Designing a minibinder against a Knr4/Smi1-like protein

An arginine stood out at this site on a Knr4/Smi1-like domain-containing protein, presenting a positive charge from a strand near methionine, phenylalanine and tryptophan side chains. The binder was a 65-residue miniprotein. All structures and outcomes here were computed, and no affinity was measured.

Target sequence: MWKDYFQGISKDCIFSTPATKDEIDKVESLLNVSLPQEFKEIIFETNGVKESGLGLIWPLERIINENKHYRDGVLEEYYMPFGNLVFFADSGIGDLFAFPVAQDGVCRDDVFVWNHINDSRMWVAPSVTTYAEWWLNGNLEI

Starting binder sequence: MDGDINKYELESGEKVEIAYYDDEKLYQIWLYKDGKVEIAEIEGDEDDDEEEIVEEALEEHPEIK

Backbone model:
Amino acid sequence: MWKDYFQGISKDCIFSTPATKDEIDKVESLLNVSLPQEFKEIIFETNGVKESGLGLIWPLERIINENKHYRDGVLEEYYMPFGNLVFFADSGIGDLFAFPVAQDGVCRDDVFVWNHINDSRMWVAPSVTTYAEWWLNGNLEI
Amino acid sequence: MDGDINKYELESGEKVEIAYYDDEKLYQIWLYKDGKVEIAEIEGDEDDDEEEIVEEALEEHPEIK
């Protein structure tokens, strides 16, 4: 169970109610993507995970709102477009974590960090669960 | 493990991003035009010339030009 996995790493994890399939399908439709399978498994158990006041994994409504904001074109004066990324978490310092979008809208499992200061997009983990483990243990390099 | 997503701008002004996944020997290219993104995947080695990889991606997506 994914909630037990997260609690095994950090007892400070806070969970929410499970998402429904319809709620996940709505996000995928609105953003025109297919989210990683492991990420969807987590969301089916808990619609977001918080730890120490940070959105380790955002709830679906926040994912929709943030990604629509970054994808509306207004920020392209300052940054490359964001159509290649689906943001799902924050670092607490303004930088955001994302899945890269591959062909046919299918997200890869890889996790990148977007640096809000210099617009770099750096690979940080091979999966959402590895990202979470490394972040919670202080081992994620950003 | 792979490095950062690299950025390019075409002479036409269109923007391109490219990533390399070493364990798969795979380039992923994002081609931006008119608020849309088109995606190409091209096999290669990490030391391949990224500009040549981008040109190959553009051939797959002539609508971007």

In the starting model, that arginine, target Arg121, formed a salt bridge with binder Glu17 and a backbone hydrogen bond with binder Ile5. The binder's strands lay across target Met80, Pro81, Asn84 and the stretch from Pro100 to Gln103. Each mutant was compared with the template, meaning the best design so far. Mutations always refer to the binder.

For Glu17Asp + Lys65Arg, the predicted affinity improved, and this mutant became the template. The shorter acid on strand 2 kept the salt bridge to target Arg121 and the hydrogen bond to target Asn84. It gave up contact with target Met80, which binder Tyr32 now touched. Position 65 had no steady target contact before or after, so Asp17 was the likelier cause, though it was not tested alone.

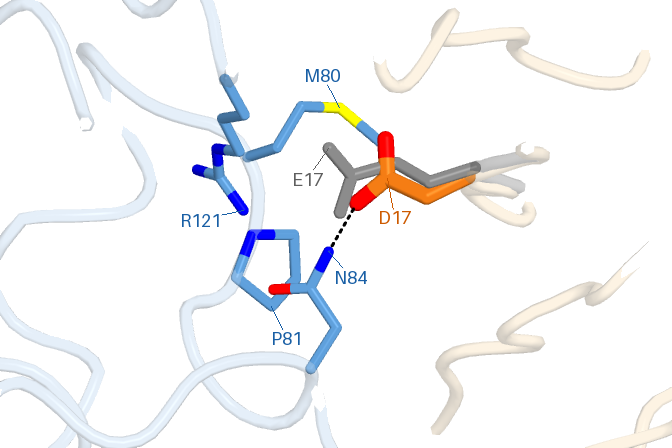
Glu17Asp near target Met80, Pro81, Asn84 and Arg121, with the old side chain gray, the new one orange and the target's residues blue. The close-ups each come from a single predicted structure, whose polar contacts are dashed; the discussion ignores those that don't recur across predictions.

Gly3Ser + Tyr21Val + Gln28Lys, computed against the template, was strongly negative for binding. Binder Gly3 had grazed target Phe112 and Trp123, Tyr21 had rested on target Arg108, and Gln28 on target Ala102. The mutant could not be placed reliably. Losing the ring or bringing a positive charge near Arg108 might have hurt, but the effects were inseparable.

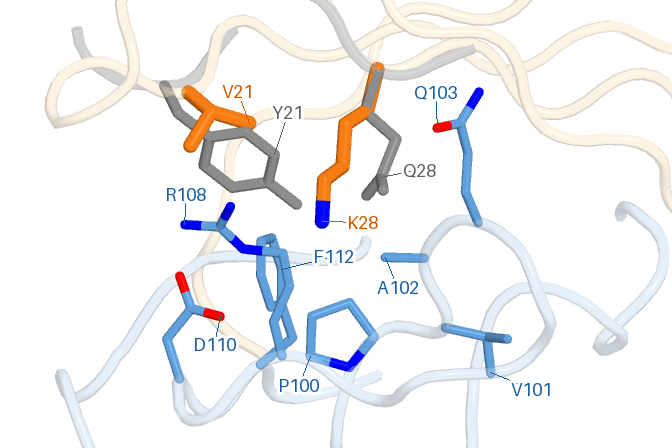
Gln28Lys and Tyr21Val laid onto the earlier pose, near target Ala102, Arg108, Asp110 and Phe112.

Lys15Met pushed predicted binding sharply downward. On strand 2, the lysine had lain against target Met80 and Pro81. Methionine reached only Met80, and binder Tyr32 lost its packing against target Asn84. A hydrophobic chain of similar length apparently could not replace lysine on this loop.

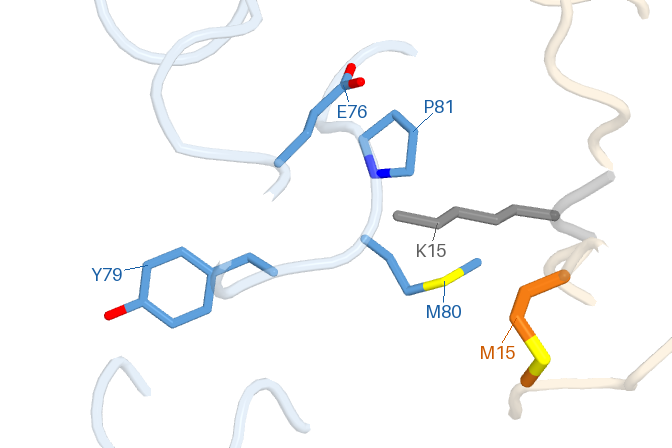
Lys15Met near target Glu76, Tyr79, Met80 and Pro81.

The modelled outcome of Tyr32Trp + Glu41Leu was a large loss, with no dependable complex. Binder Tyr32, on strand 3, had covered target Met80, Pro81 and Asn84 and hydrogen-bonded to Asn84, while Glu41, on strand 4, had touched target Gln103. Tryptophan is bulkier and lacks the hydroxyl, and leucine removes a charge. Either could have mattered.

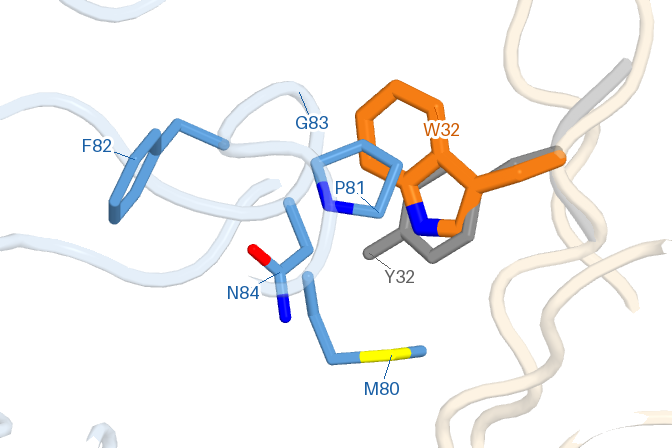
Tyr32Trp laid onto the earlier pose, near target Met80, Pro81 and Asn84.

The Glu24His mutant was predicted to bind far worse. The glutamate, in a binder loop, had formed a salt bridge with target Arg108, whereas histidine made no lasting contact. Binder Gln28 also left target Ala102, and Tyr32 stopped packing against target Asn84. The charge pair probably helped seat the wider interface.

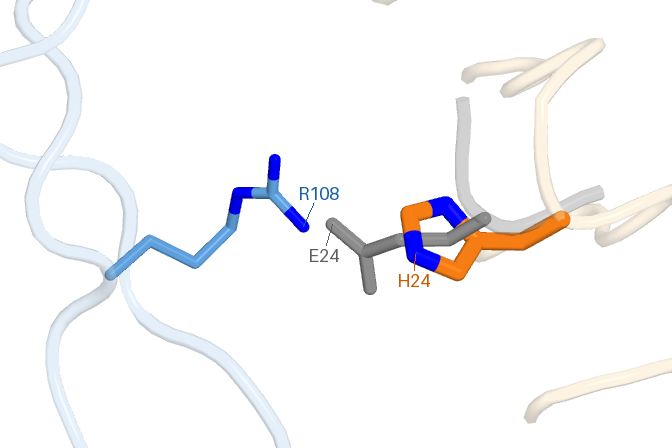
Glu24His near target Arg108.

For Lys15Glu + Glu41Arg, the computed affinity declined steeply. Both charges were reversed, and the binder adopted a different pose. Position 15 no longer held target Met80 and Pro81, nor position 41 target Gln103. Neither reversal could be blamed individually.

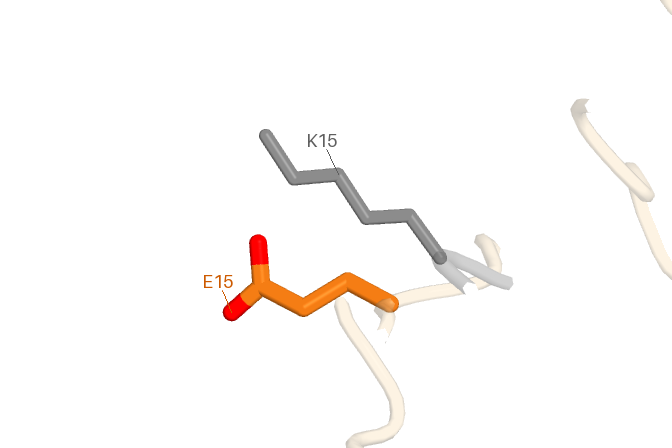
Lys15Glu with the old binder laid onto the new pose, where no target residue is close enough to be drawn.

Lys7Tyr came out negative for predicted binding. On strand 1, the lysine had both touched target Met80 and formed a salt bridge with target Asp119. Tyrosine kept only the Met80 contact, which suggested that the positive charge contributed something a ring could not supply.

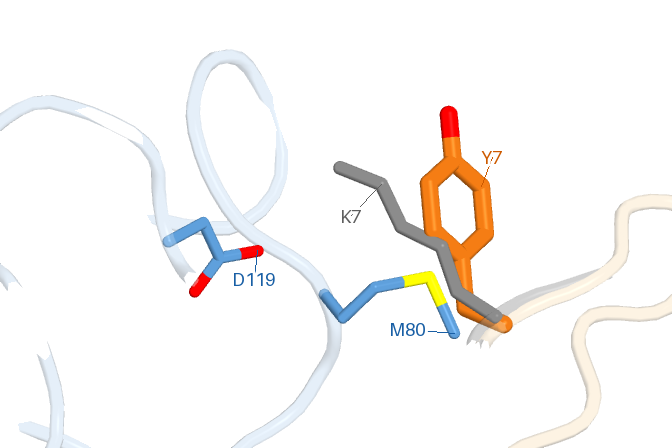
Lys7Tyr near target Met80 and Asp119.

Asp2Trp + Asp4Ile + Trp30Gln drove modelled binding far down and left the placement uncertain. The two loop aspartates had touched target Trp123 and Met122, respectively. Binder Trp30, on strand 3, had lain against target Asn84 and hydrogen-bonded to the backbone of target Val101. Removing that ring was a plausible cause, but the loop mutations could also have contributed.

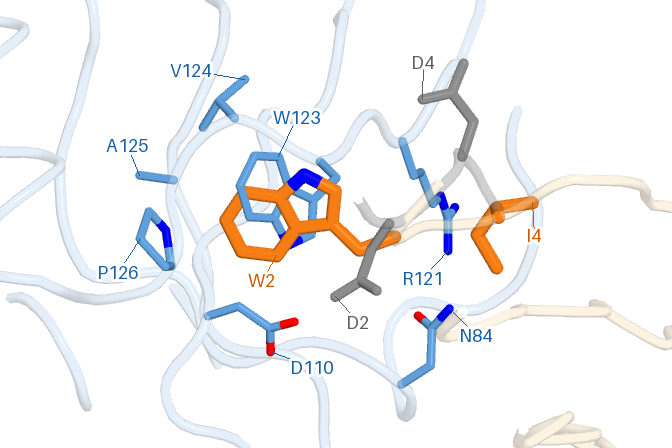
Asp2Trp and Asp4Ile laid onto the earlier pose, near target Asp110, Arg121 and Trp123.

The predicted result of Gln28Glu was a large loss. The glutamine on strand 3 had touched target Ala102, and the mutant gave no trustworthy pose. Glutamate has nearly the same shape, so charge was the likely problem, perhaps because it is costly to shield from water beside a nonpolar residue.

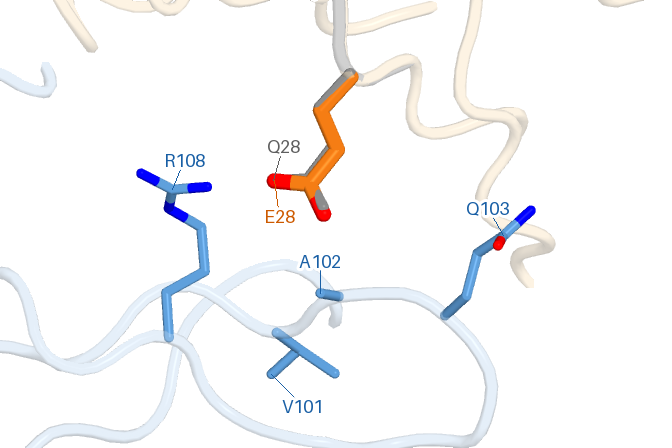
Gln28Glu laid onto the earlier pose, near target Val101, Ala102, Gln103 and Arg108.

The Asp4Glu + Glu24Asn mutant was expected to bind much worse, and its position on the target was unresolved. Binder Asp4 had touched target Met122, and Glu24 had paired with target Arg108. Removing that charge again accompanied a loss, as it had with histidine, although the longer side chain at position 4 might have shared the blame.

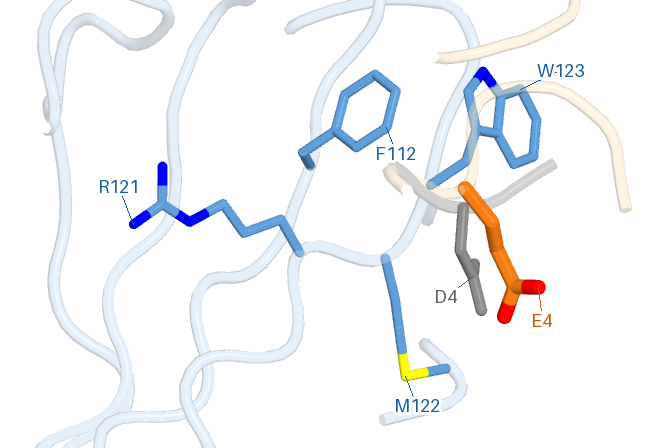
Asp4Glu laid onto the earlier pose, near target Phe112, Arg121, Met122 and Trp123.

For Asp2Ile + Gln28Thr, the predicted affinity held about steady, and the template was retained. Ile2 kept the contact with target Trp123 and added target Asp110, while Thr28 lost hold of target Ala102. The effects may have cancelled, or both may have been small.

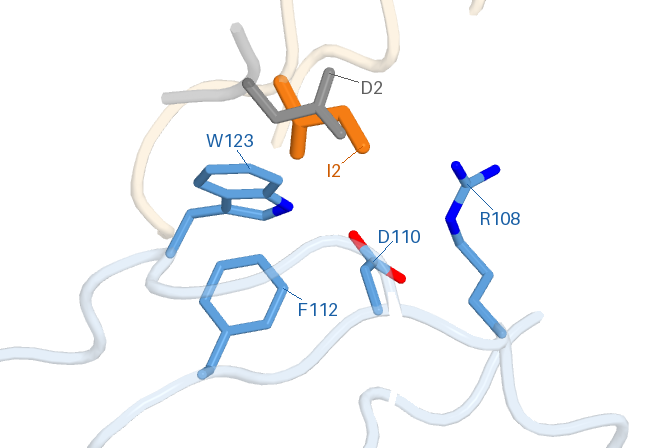
Asp2Ile near target Arg108, Asp110, Phe112 and Trp123.

Asp2Asn, computed against the template, was positive for binding and was carried forward. Both residues touched target Trp123, so the contacts did not explain the gain. Removing a negative charge near target Asp110 was one possibility, compatible with the tolerance of isoleucine there.

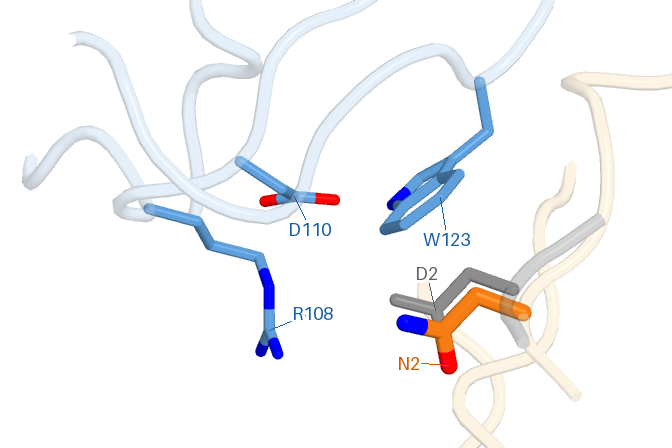
Asp2Asn near target Arg108, Asp110 and Trp123.

Ile5Thr + Trp30Thr pushed predicted binding steeply downward, and no convincing complex emerged. Binder Ile5 had nestled against target Phe112 and Arg121 while bonding to the latter's backbone. Trp30 had linked target Asn84 and Val101. Both threonines offered less nonpolar surface, but their separate costs remained unknown.

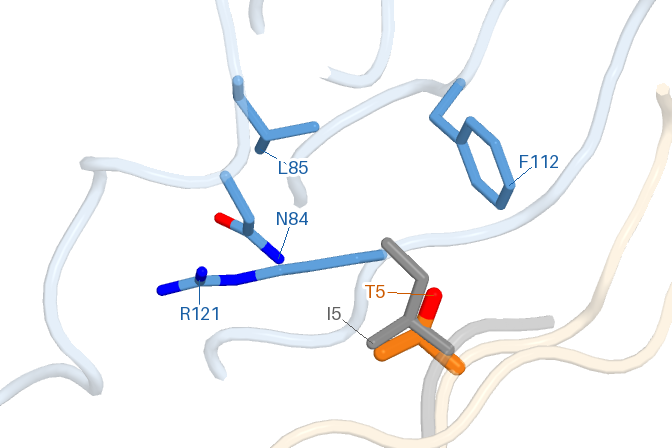
Ile5Thr laid onto the earlier pose, near target Asn84, Leu85, Phe112 and Arg121.

The modelled outcome of Gln28Ile + Ile29Val + Ile39Val was an improvement, and all three entered the template. Position 28 traded target Ala102 for target Arg108, whose long aliphatic stem can suit a hydrophobic partner. On strand 4, Val39 kept target Ala102 and Gln103 but released Val101. Position 29 had no steady target contact either way, and binder Met1 regained contact with target Trp123. The credit belonged to the combination.

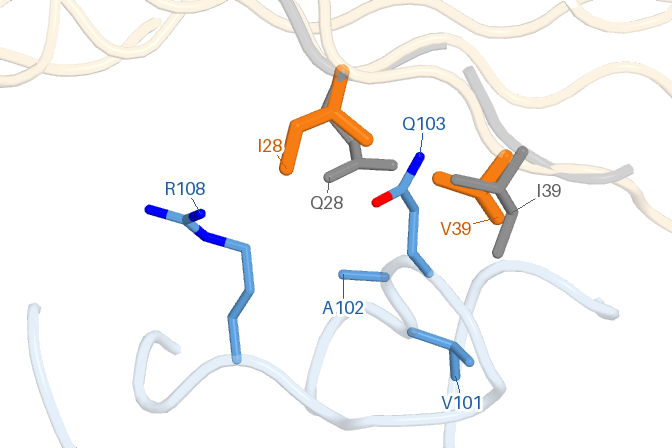
Ile39Val and Gln28Ile near target Val101, Ala102, Gln103 and Arg108.

The Ile5Trp + Tyr8Trp + Ile28Trp mutant was predicted to bind far worse and could not be positioned with confidence. Binder Ile5 had fitted against target Phe112 and Arg121, Ile28 had met target Arg108, and Tyr8 had only brushed target Met80. The large indole rings may have crowded the interface or disturbed the binder's fold.

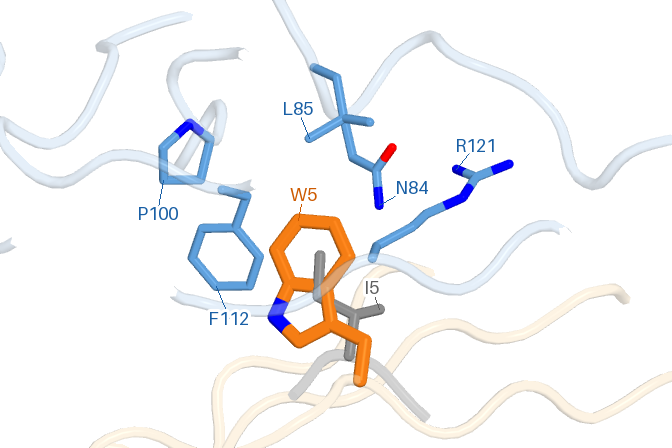
Ile5Trp near target Asn84, Leu85, Pro100, Phe112 and Arg121.

For Asp17Tyr + Tyr21Pro, the computed affinity fell sharply, with no reliable pose. Binder Asp17 had bound target Asn84 and Arg121, and Tyr21 by now both touched and hydrogen-bonded to target Arg108 and Asp110. The mutant removed an acid and put proline, which lacks a backbone hydrogen-bond donor, into strand 2. Either change could have been damaging.

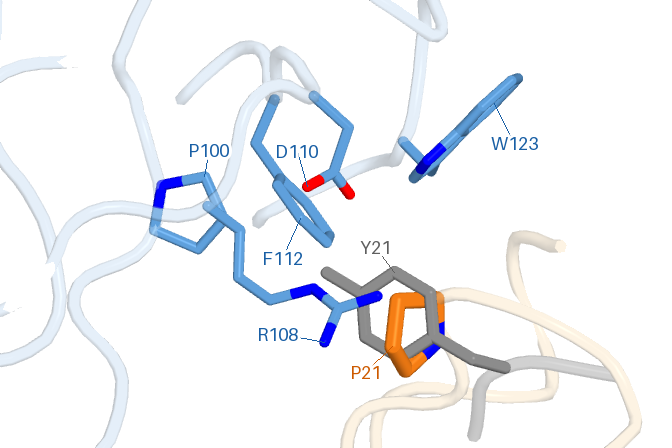
Tyr21Pro laid onto the earlier pose, near target Arg108, Asp110 and Phe112.

Asp17Tyr + Val37Ser + Val39Phe was negative for predicted binding. Tyr17 spread over target Met80, Pro81, Asn84 and Arg121, hydrogen-bonding to Arg121 and the Pro81 backbone, but the salt bridge was gone. Ser37 lost target Gly83, while Phe39 kept target Ala102 and Gln103. Elsewhere, binder Lys7 gained hydrogen bonds to the backbone of target Asn118 and Asp119, Tyr32 exchanged its earlier Asn84 contacts for a bond to that residue's backbone, and Glu41 left Gln103. The new contacts apparently did not repay the losses. Because Tyr17 permitted a pose here, Pro21 became the stronger suspect in the previous mutant.

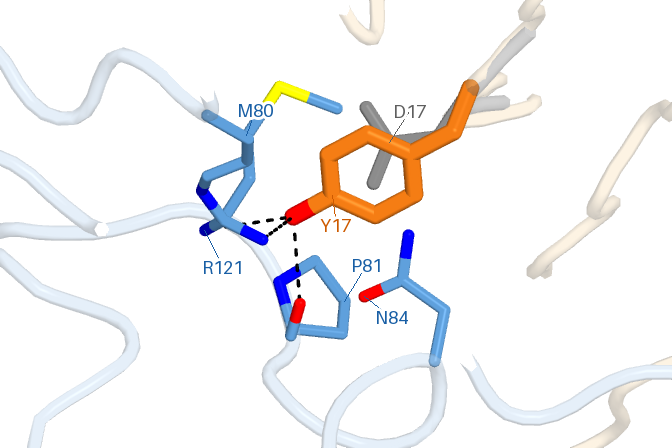
Asp17Tyr near target Met80, Pro81, Asn84 and Arg121.

The best design overall therefore carried Asp2Asn + Glu17Asp + Gln28Ile + Ile29Val + Ile39Val + Lys65Arg. It was predicted to bind far better than the start, with a confidently modelled interface.

Final binder sequence: MNGDINKYELESGEKVDIAYYDDEKLYIVWLYKDGKVEVAEIEGDEDDDEEEIVEEALEEHPEIR

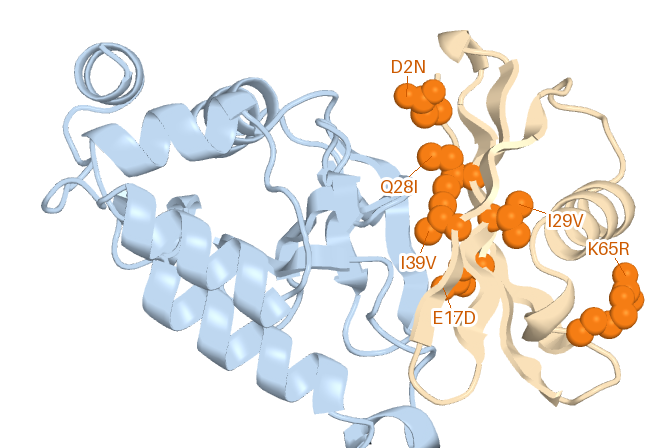
The final complex, with the target pale blue, the binder pale orange and side chains that differ from the start as orange spheres.

The predictions favored complementary charges: binder Asp17 for target Arg121, Glu24 for target Arg108 and Lys7 for target Asp119. They also favored lysine at binder position 15, beside target Met80, and neutral asparagine at position 2.

Between the charge pairs, the best model relied on aromatic residues that both packed and hydrogen-bonded: binder Tyr21 at target Arg108 and Asp110, Trp30 at target Asn84 and Val101, and Tyr32 on the target's Met80 to Asn84 loop. Compact branched side chains filled binder positions 5, 28, 37 and 39. These aromatic and branched preferences were less certain, since they rested on combined mutations. The predictions argued against breaking the salt bridges, placing an acid at position 28 and, more tentatively, replacing the aromatics or crowding the branched positions with large rings.